# Designing a minibinder against a bacterial SnoaL-like domain

The site on this bacterial SnoaL-like domain-containing protein posed a problem of mixed chemistry. Methionines, isoleucines and a helix face rich in alanine offered nonpolar surface, while nearby histidine, asparagine and charged side chains would give up water if covered. A binder had to suit both. All structures and outcomes described here were model predictions, and none was checked by experiment.

Target sequence: MSTEQLMQRFAAALETDISILKELCSENCKLWHSNDNVWMEQRPALEAFMVAQQAGMIPKFDEVRTMATANGFLAQTSLTMPKIGKIHALQLMTVKDGRISSIEEYIGPEMDLAARLAEA

Starting sequence of the 92-residue binder: EEEEEEDEELVEEILEIIKENAKKLTVDELQEKIMEKFKGEDVDKEPVRYMIMFIMFVVIFTDDDDDEEDEEFLKKLIRVFLLAIKKKKEEQ

Modelled complex:
């Protein structure tokens, strides 16, 4: 699968059915989060996310934009969580042999930075 | 029934551990404490870690209140992740 096809299917998966990522990602795909700077297996995390989304605890993504890179693609994604509000993420995908082999995810909640700086 | 009551105790313990230790412990240390609550159950560490990270994220961003609704939301989310963790004994 070409990187461009992967990008298109990735965006569609996030907007419709996240389980499609099982087909797009290699079985040994690795996942990294900026929150704790640790690599883990992607498949168990995907399965947990799928269950939470199916239970209505995590909404579908409402914005997905992709951009090709030298080694795969970048995705800017957004969703609005109950209680938390809007969350934006940058996901850097490495592609090998027509599949996503790693995902590096930077997560950023939307916040009013000016208001926070004004507080004592 | 009995399993549901034990699961609810586990949900509350996980939330308490995360709330009490989020600013004091690393995710690795939190994972060790929380894995102890599964006592002998054969659960995969990866989905437990994912749950911890997700709940910590939510706790941090709802930290500005002791709202009963926020606690119930967090408990529901933990319950859902526990379902995913236990369901994996079949397929992924």
């Amino acid at each position: 699968m070409s990187t461009e096809q992967l990008m298109q299917r990735f965006a569609a998966a996030l907007e419709t059915d996240i389980s499609i990522l099982k087909e797009l990602c290699s079985e040994n795909c690795k996942l990294w989060h900026s929150n704790d700077n640790v690599w883990m297996e992607q498949r168990p995390a995907l399965e947990a996310f799928m269950v939470a989304q199916q239970a209505g605890m995590i909404p579908k993504f409402d914005e997905v934009r992709t951009m090709a890179t030298a080694n795969g693609f970048l995705a800017q994604t957004s969703l609005t969580m109950p209680k938390i509000g809007k969350i934006h993420a940058l996901q850097l995908m490495t592609v090998k042999d027509g599949r996503i082999s790693s995902i590096e995810e930077y997560i950023g909640p939307e916040m009013d930075l000016a208001a926070r700086l004004a507080e004592a | 029934e009995e399993e549901e009551e034990e699961d609810e105790e586990l949900v509350e313990e996980i939330l308490e551990i995360i709330k009490e230790n989020a600013k004091k412990l690393t995710v690795d240390e939190l994972q060790e404490k929380i894995m102890e609550k599964f006592k002998g159950e054969d659960v995969d560490k990866e989905p437990v870690r994912y749950m911890i990270m997700f709940i910590m994220f939510v706790v941090i961003f709802t930290d500005d209140d002791d709202d009963e609704e926020d606690e119930e939301f967090l408990k529901k989310l933990i319950r859902v992740f526990l379902l995913a963790i236990k369901k994996k004994k079949e397929e992924q």

The binder met the target mainly through its third and fourth helices. Each mutant carried one change to the binder and was compared with the parent sequence, meaning the best design at that point.

## 1. E46F

Binder E46, in helix 3, lay against target M40, E41 and P44 and hydrogen-bonded to the E41 backbone. With E46F, predicted binding came out weaker than for the parent sequence, which was kept. The mutant could not be placed reliably on the target, so its contacts were unknown. A bulky ring with no hydrogen-bonding group may have suited this partly polar edge poorly.

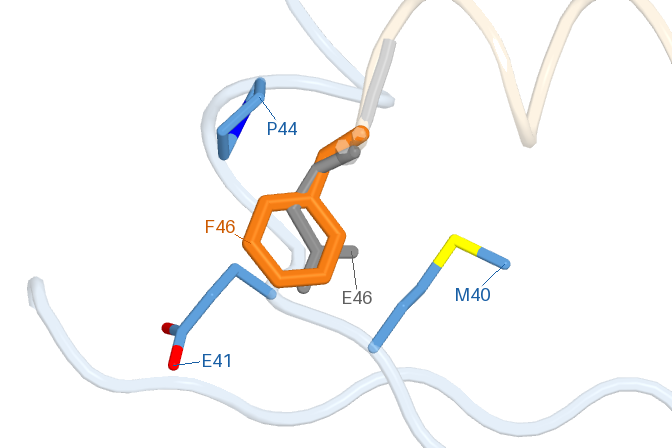
E46F beside target M40, E41 and P44, with the old side chain in gray, the new one in orange and target residues in blue. Throughout, dashed lines are the polar contacts of just the one model drawn; the text counts only contacts that most of the models share.

## 2. M56R

Binder M56, also in helix 3, had no consistent contact with the target. When M56R was applied, the modelled association strengthened greatly, and this mutant became the parent sequence.

The arginine hydrogen-bonded to the backbone of target N35. Binder R49 traded its salt bridge with target D36 for a hydrogen bond to the W39 backbone. Binder V27 and Y50 gained contact with target V38 and M40, respectively, while binder E46 left M40 and binder M53 left D36. A long, positive hydrogen-bond donor probably suited this acidic loop, though the surrounding rearrangement may have shared in the gain.

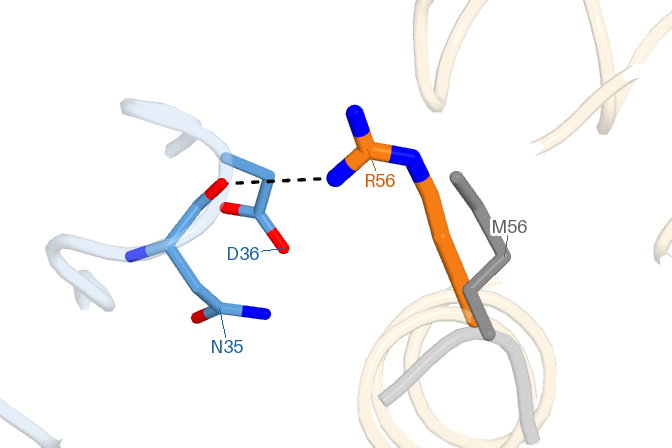
M56R near target N35 and D36.

## 3. F73M

Binder F73, in helix 4, rested against target loop residues M57, P82 and K83. With F73M, the binder was predicted to hold the target far less tightly, and the change was dropped. No dependable bound arrangement emerged. Methionine is also nonpolar, so the loss suggested a need for the broad, rigid face of a ring.

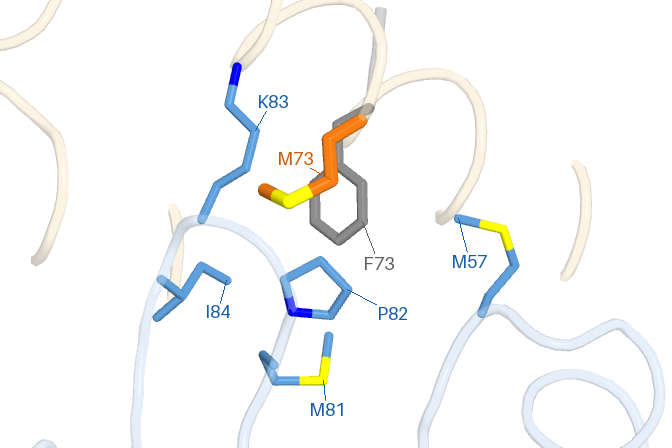
F73M with target M57, M81, P82, K83 and I84.

## 4. Y50V

Binder Y50, in helix 3, spanned target H33, M40, A45, A48 and F49. With Y50V, computed binding came out much weaker than for the parent sequence, which stayed in place. Valine still touched M40, A45 and A48 but fell short of H33 and F49, and binder E46 and R49 lost their hydrogen bonds to the target backbone. The small side chain probably left a hollow and loosened its neighbours.

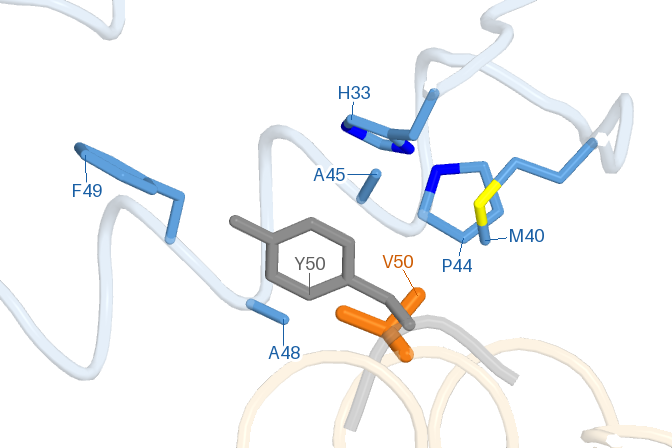
Y50V among target H33, M40, P44, A45, A48 and F49.

## 5. F54Y

Binder F54, in helix 3, sat against target I58 and M81. When F54Y was applied, the predicted association weakened, so phenylalanine was retained. Tyrosine touched the same residues, but the bond from binder R56 to target N35 disappeared. The added hydroxyl may have been costly to bury among nonpolar side chains.

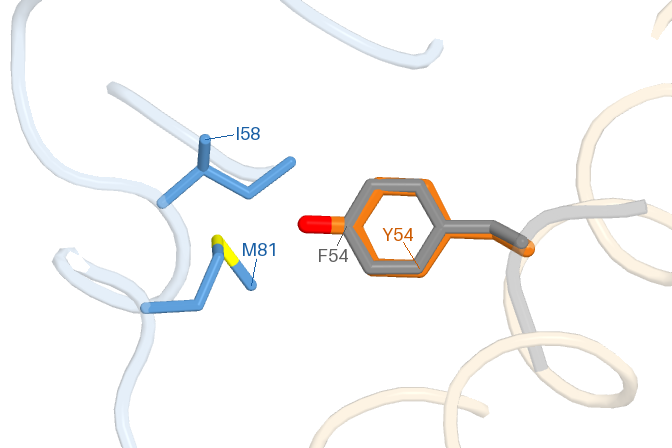
F54Y against target I58 and M81.

## 6. E68P

Binder E68, early in helix 4, made no lasting target contact. With E68P, the binder appeared in the model to bind about as tightly, and the parent sequence stood. Proline also stayed clear of the target, while binder E46 drew close to the like-charged target E41. Proline is often tolerated near the start of a helix, which may have applied here.

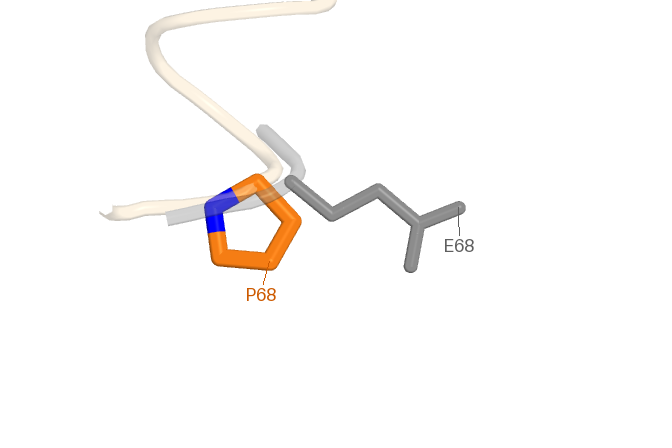
E68P, with no target residue near enough to be drawn.

## 7. R49Q

Binder R49, in helix 3, touched target V38 and M40 and hydrogen-bonded to the W39 backbone. With R49Q, predicted binding came out about equal to that of the parent sequence, and arginine was kept. Glutamine retained only the M40 contact, and binder E46 lost its bond to the target E41 backbone. Neither hydrogen bond seemed essential while a flexible, polar side chain occupied position 49.

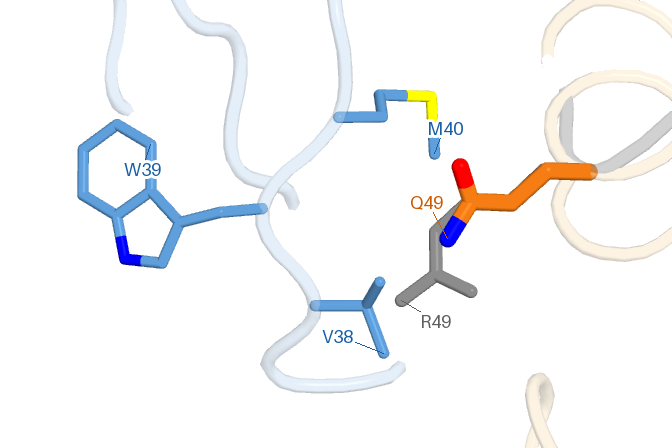
R49Q beside target V38, W39 and M40.

## 8. F73Y

Binder F73 lay across target M57, P82 and K83. When F73Y was applied, the computed association persisted essentially unchanged, and the change was not adopted. Tyrosine kept the same partners. Set beside the methionine mutant, this supported the idea that the aromatic ring was what mattered.

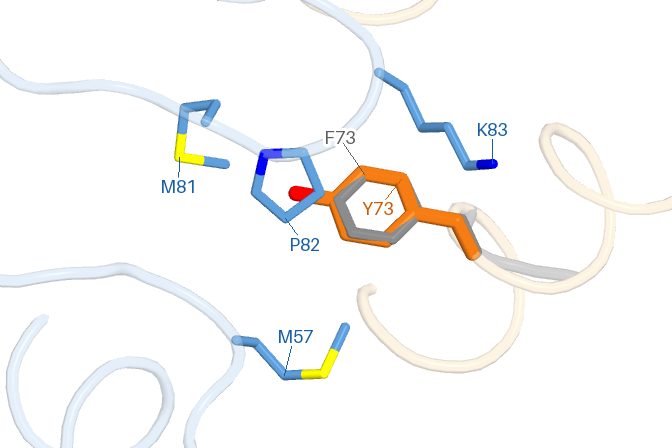
F73Y with target M57, M81, P82 and K83.

## 9. A84S

Binder A84, in helix 4, faced A48 and V51 on a target helix. With A84S, the binder was expected to bind about as tightly, and alanine stayed. Serine kept both contacts, probably because it is nearly as small. The bond from binder R56 to target N35 vanished here too, so its loss alone was unlikely to explain the F54Y result.

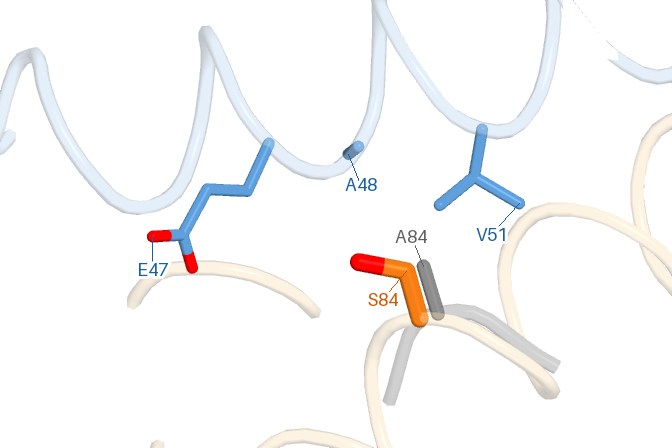
A84S facing target E47, A48 and V51.

## 10. V58A

Binder V58, in helix 3, touched target I84. With V58A, modelled binding came out level with that of the parent sequence, which was retained. Alanine still reached I84, binder T62 joined it there, and binder F73 gained contact with target M81. These adjustments may have offset the smaller side chain.

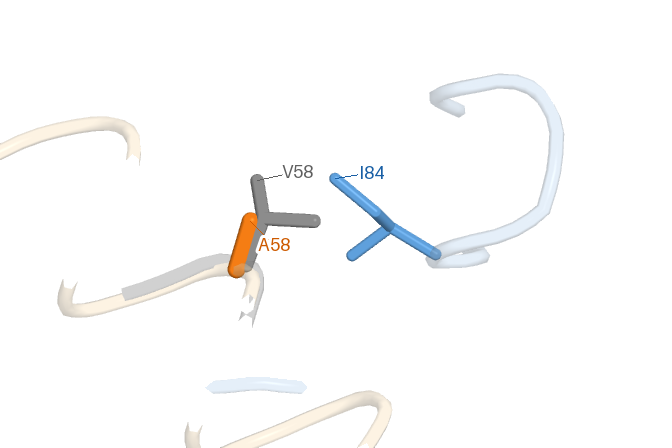
V58A next to target I84.

## 11. M53K

Binder M53, in helix 3, leaned on target H33. When M53K was applied, the predicted association strengthened, and this mutant, which also carried R56, became the parent sequence.

Lysine formed a salt bridge with target D36, hydrogen-bonded to H33 and the V38 backbone, and lay along H33, D36 and M40. Binder E46 regained target M40, while binder E91 came near the like-charged target E47. Lysine likely suited this spot because its hydrocarbon stem replaced methionine's bulk while its charged tip satisfied polar groups that methionine could not.

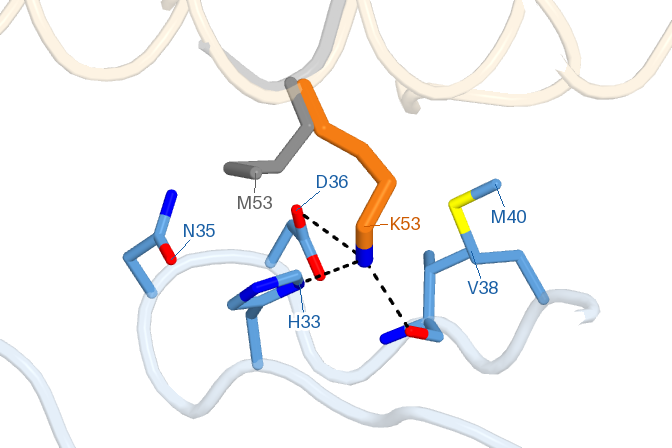
M53K among target H33, N35, D36, V38 and M40.

## 12. R49Y

In the new parent sequence, binder R49 touched target M40 and bonded to the W39 backbone. With R49Y, the binder was predicted to bind far less tightly, and the change was discarded.

Tyrosine only grazed target V38. Binder V27 lost target D36 and V38, and binder E46 lost M40, although binder Y50 and F81 picked up target P44 and V51, respectively. Since glutamine had been tolerated without the W39 bond, the likelier cause was a rigid ring disturbing nearby packing.

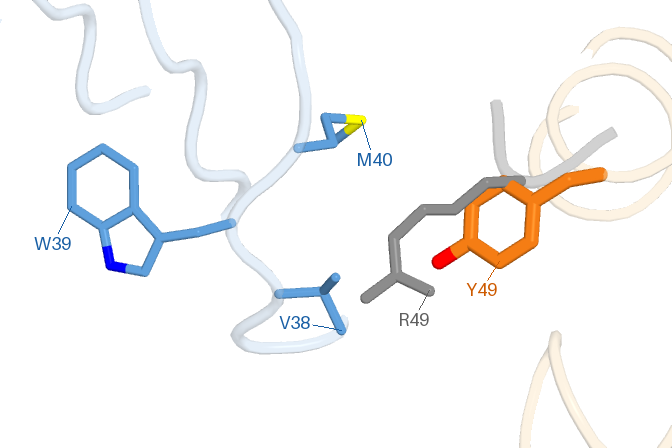
R49Y beside target V38, W39 and M40.

## 13. F61S

Binder F61, in helix 3, rested on target P109. With F61S, computed binding came out about the same as for the parent sequence, which was kept. Serine merely brushed target I84 and P109, suggesting that the ring had contributed little.

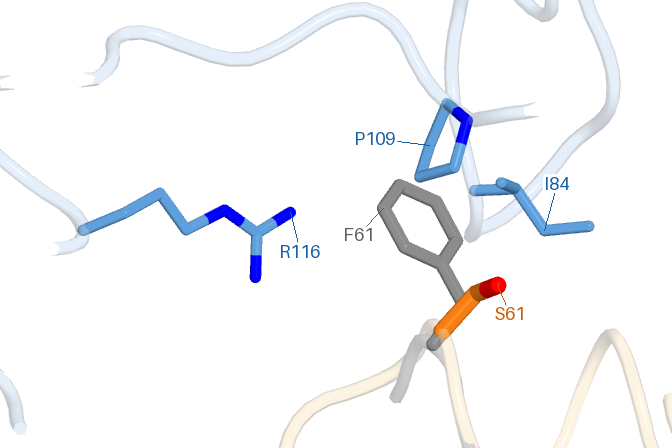
F61S near target I84, P109 and R116.

## 14. F73Y

Binder F73 now touched target I84 as well as M57, P82 and K83. When F73Y was applied in this background, the predicted association again held steady, and phenylalanine remained. Tyrosine missed I84 but kept the others, consistent with either ring serving here.

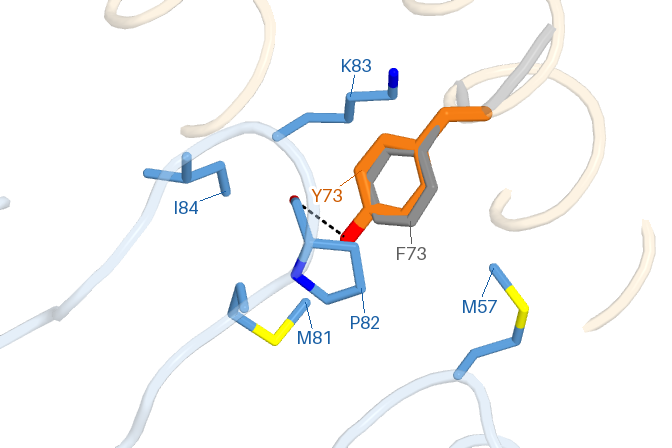
F73Y with target M57, M81, P82, K83 and I84.

## 15. K19H

Binder K19, in helix 1, had no regular partner on the target. With K19H, the binder appeared in the model to bind just as tightly, and lysine was kept. Histidine found no partner either, so the position probably lay outside the interface.

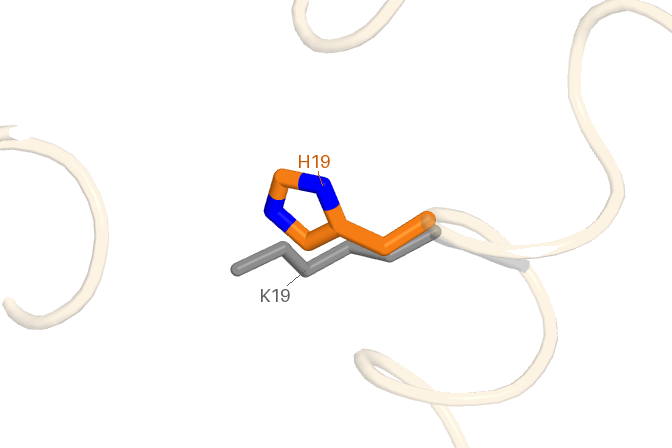
K19H, with no target residue close enough to show.

## 16. F61Y

Binder F61 had target P109 as its partner. With F61Y, predicted binding came out similar to that of the parent sequence, and the change was not carried forward. Tyrosine preserved the contact. Together with serine, it suggested that this position was permissive about both size and polarity.

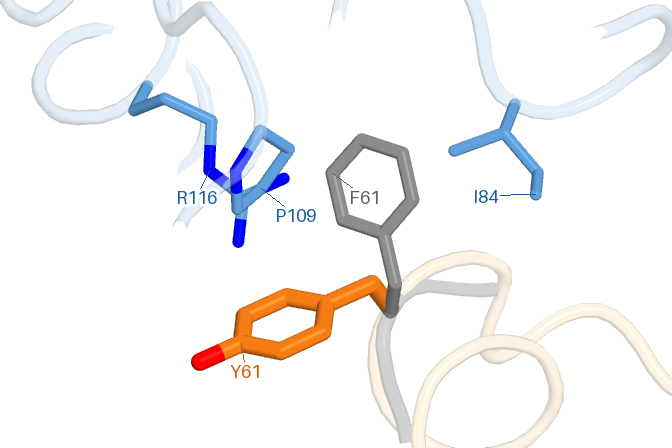
F61Y near target I84, P109 and R116.

## 17. V58H

Binder V58 lay next to target I84. When V58H was applied, the modelled association stayed much the same, so valine remained. Histidine kept the I84 contact. Binder K53 gained packing with target V38, and binder D67 formed a salt bridge with target K83, which binder F73 no longer touched. With alanine and histidine both accepted, there seemed to be room for varied side chains.

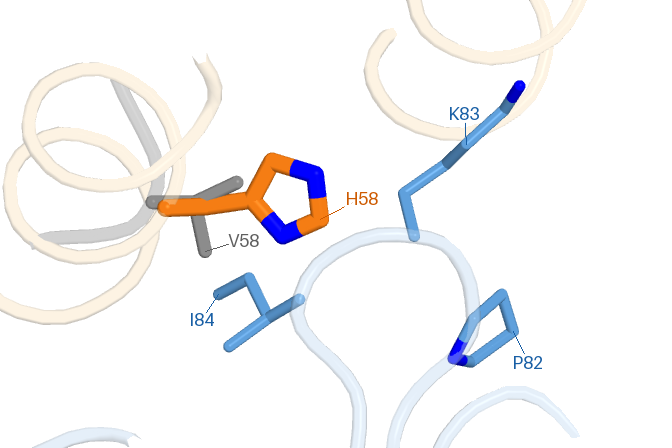
V58H beside target P82, K83 and I84.

## 18. L77P

Binder L77, within helix 4, touched target M57. With L77P, the binder was predicted to bind much less tightly, and leucine was retained. Proline still met M57, but binder F73, V80 and A84 lost target M57, A52 and A48, respectively. Lacking a backbone amide hydrogen, proline probably distorted the helix that aligned them.

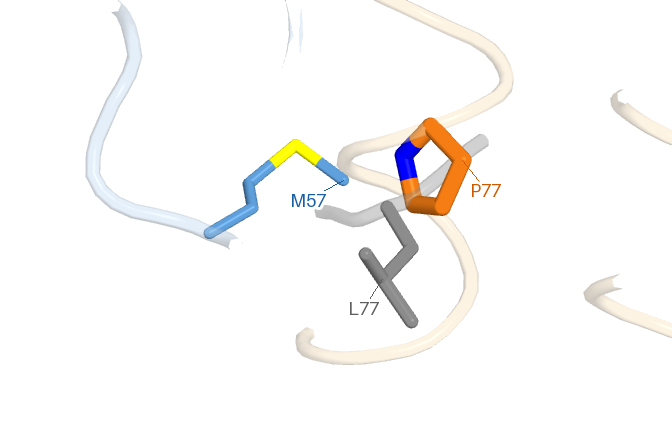
L77P against target M57.

## The resulting design

The best design carried M56R and M53K. It was predicted to bind far better than the starting sequence, with a confidently modelled interface.

Final sequence: EEEEEEDEELVEEILEIIKENAKKLTVDELQEKIMEKFKGEDVDKEPVRYMIKFIRFVVIFTDDDDDEEDEEFLKKLIRVFLLAIKKKKEEQ

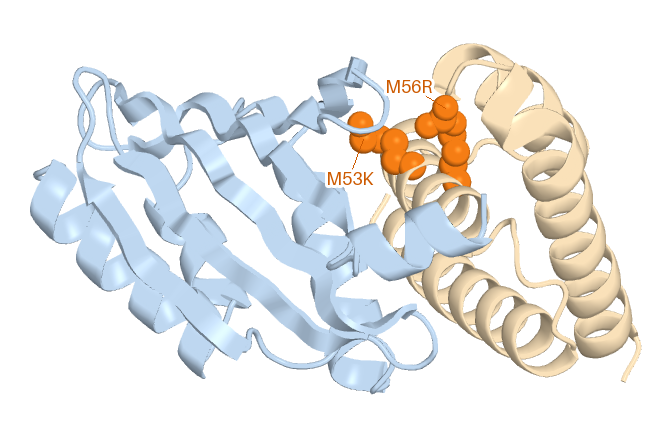
The final complex, with the target in pale blue, the binder in pale orange and the changed side chains as orange spheres.

## What the target wanted from a binder

The predictions favored long, positive side chains at binder positions 53 and 56, facing target H33, N35 and D36. They also favored aromatic packing: tyrosine at binder position 50 against target M40, A45, A48 and F49, phenylalanine at 54 against target I58 and M81, and either ring at 73 against target M57, P82 and K83. Binder V80, F81 and a small residue at 84 covered the target helix from A48 to A55, although V80 and F81 were never varied. Binder positions 19, 58, 61 and 68 accepted the changes tried without predicted gain.

At the polar edge, the predictions favored glutamate at binder position 46 and arginine or glutamine at 49, and argued against aromatic rings at both. Elsewhere on the binder, they disfavored shrinking Y50, adding a hydroxyl to F54, removing the ring at 73 and placing proline in the contact-bearing stretch of helix 4.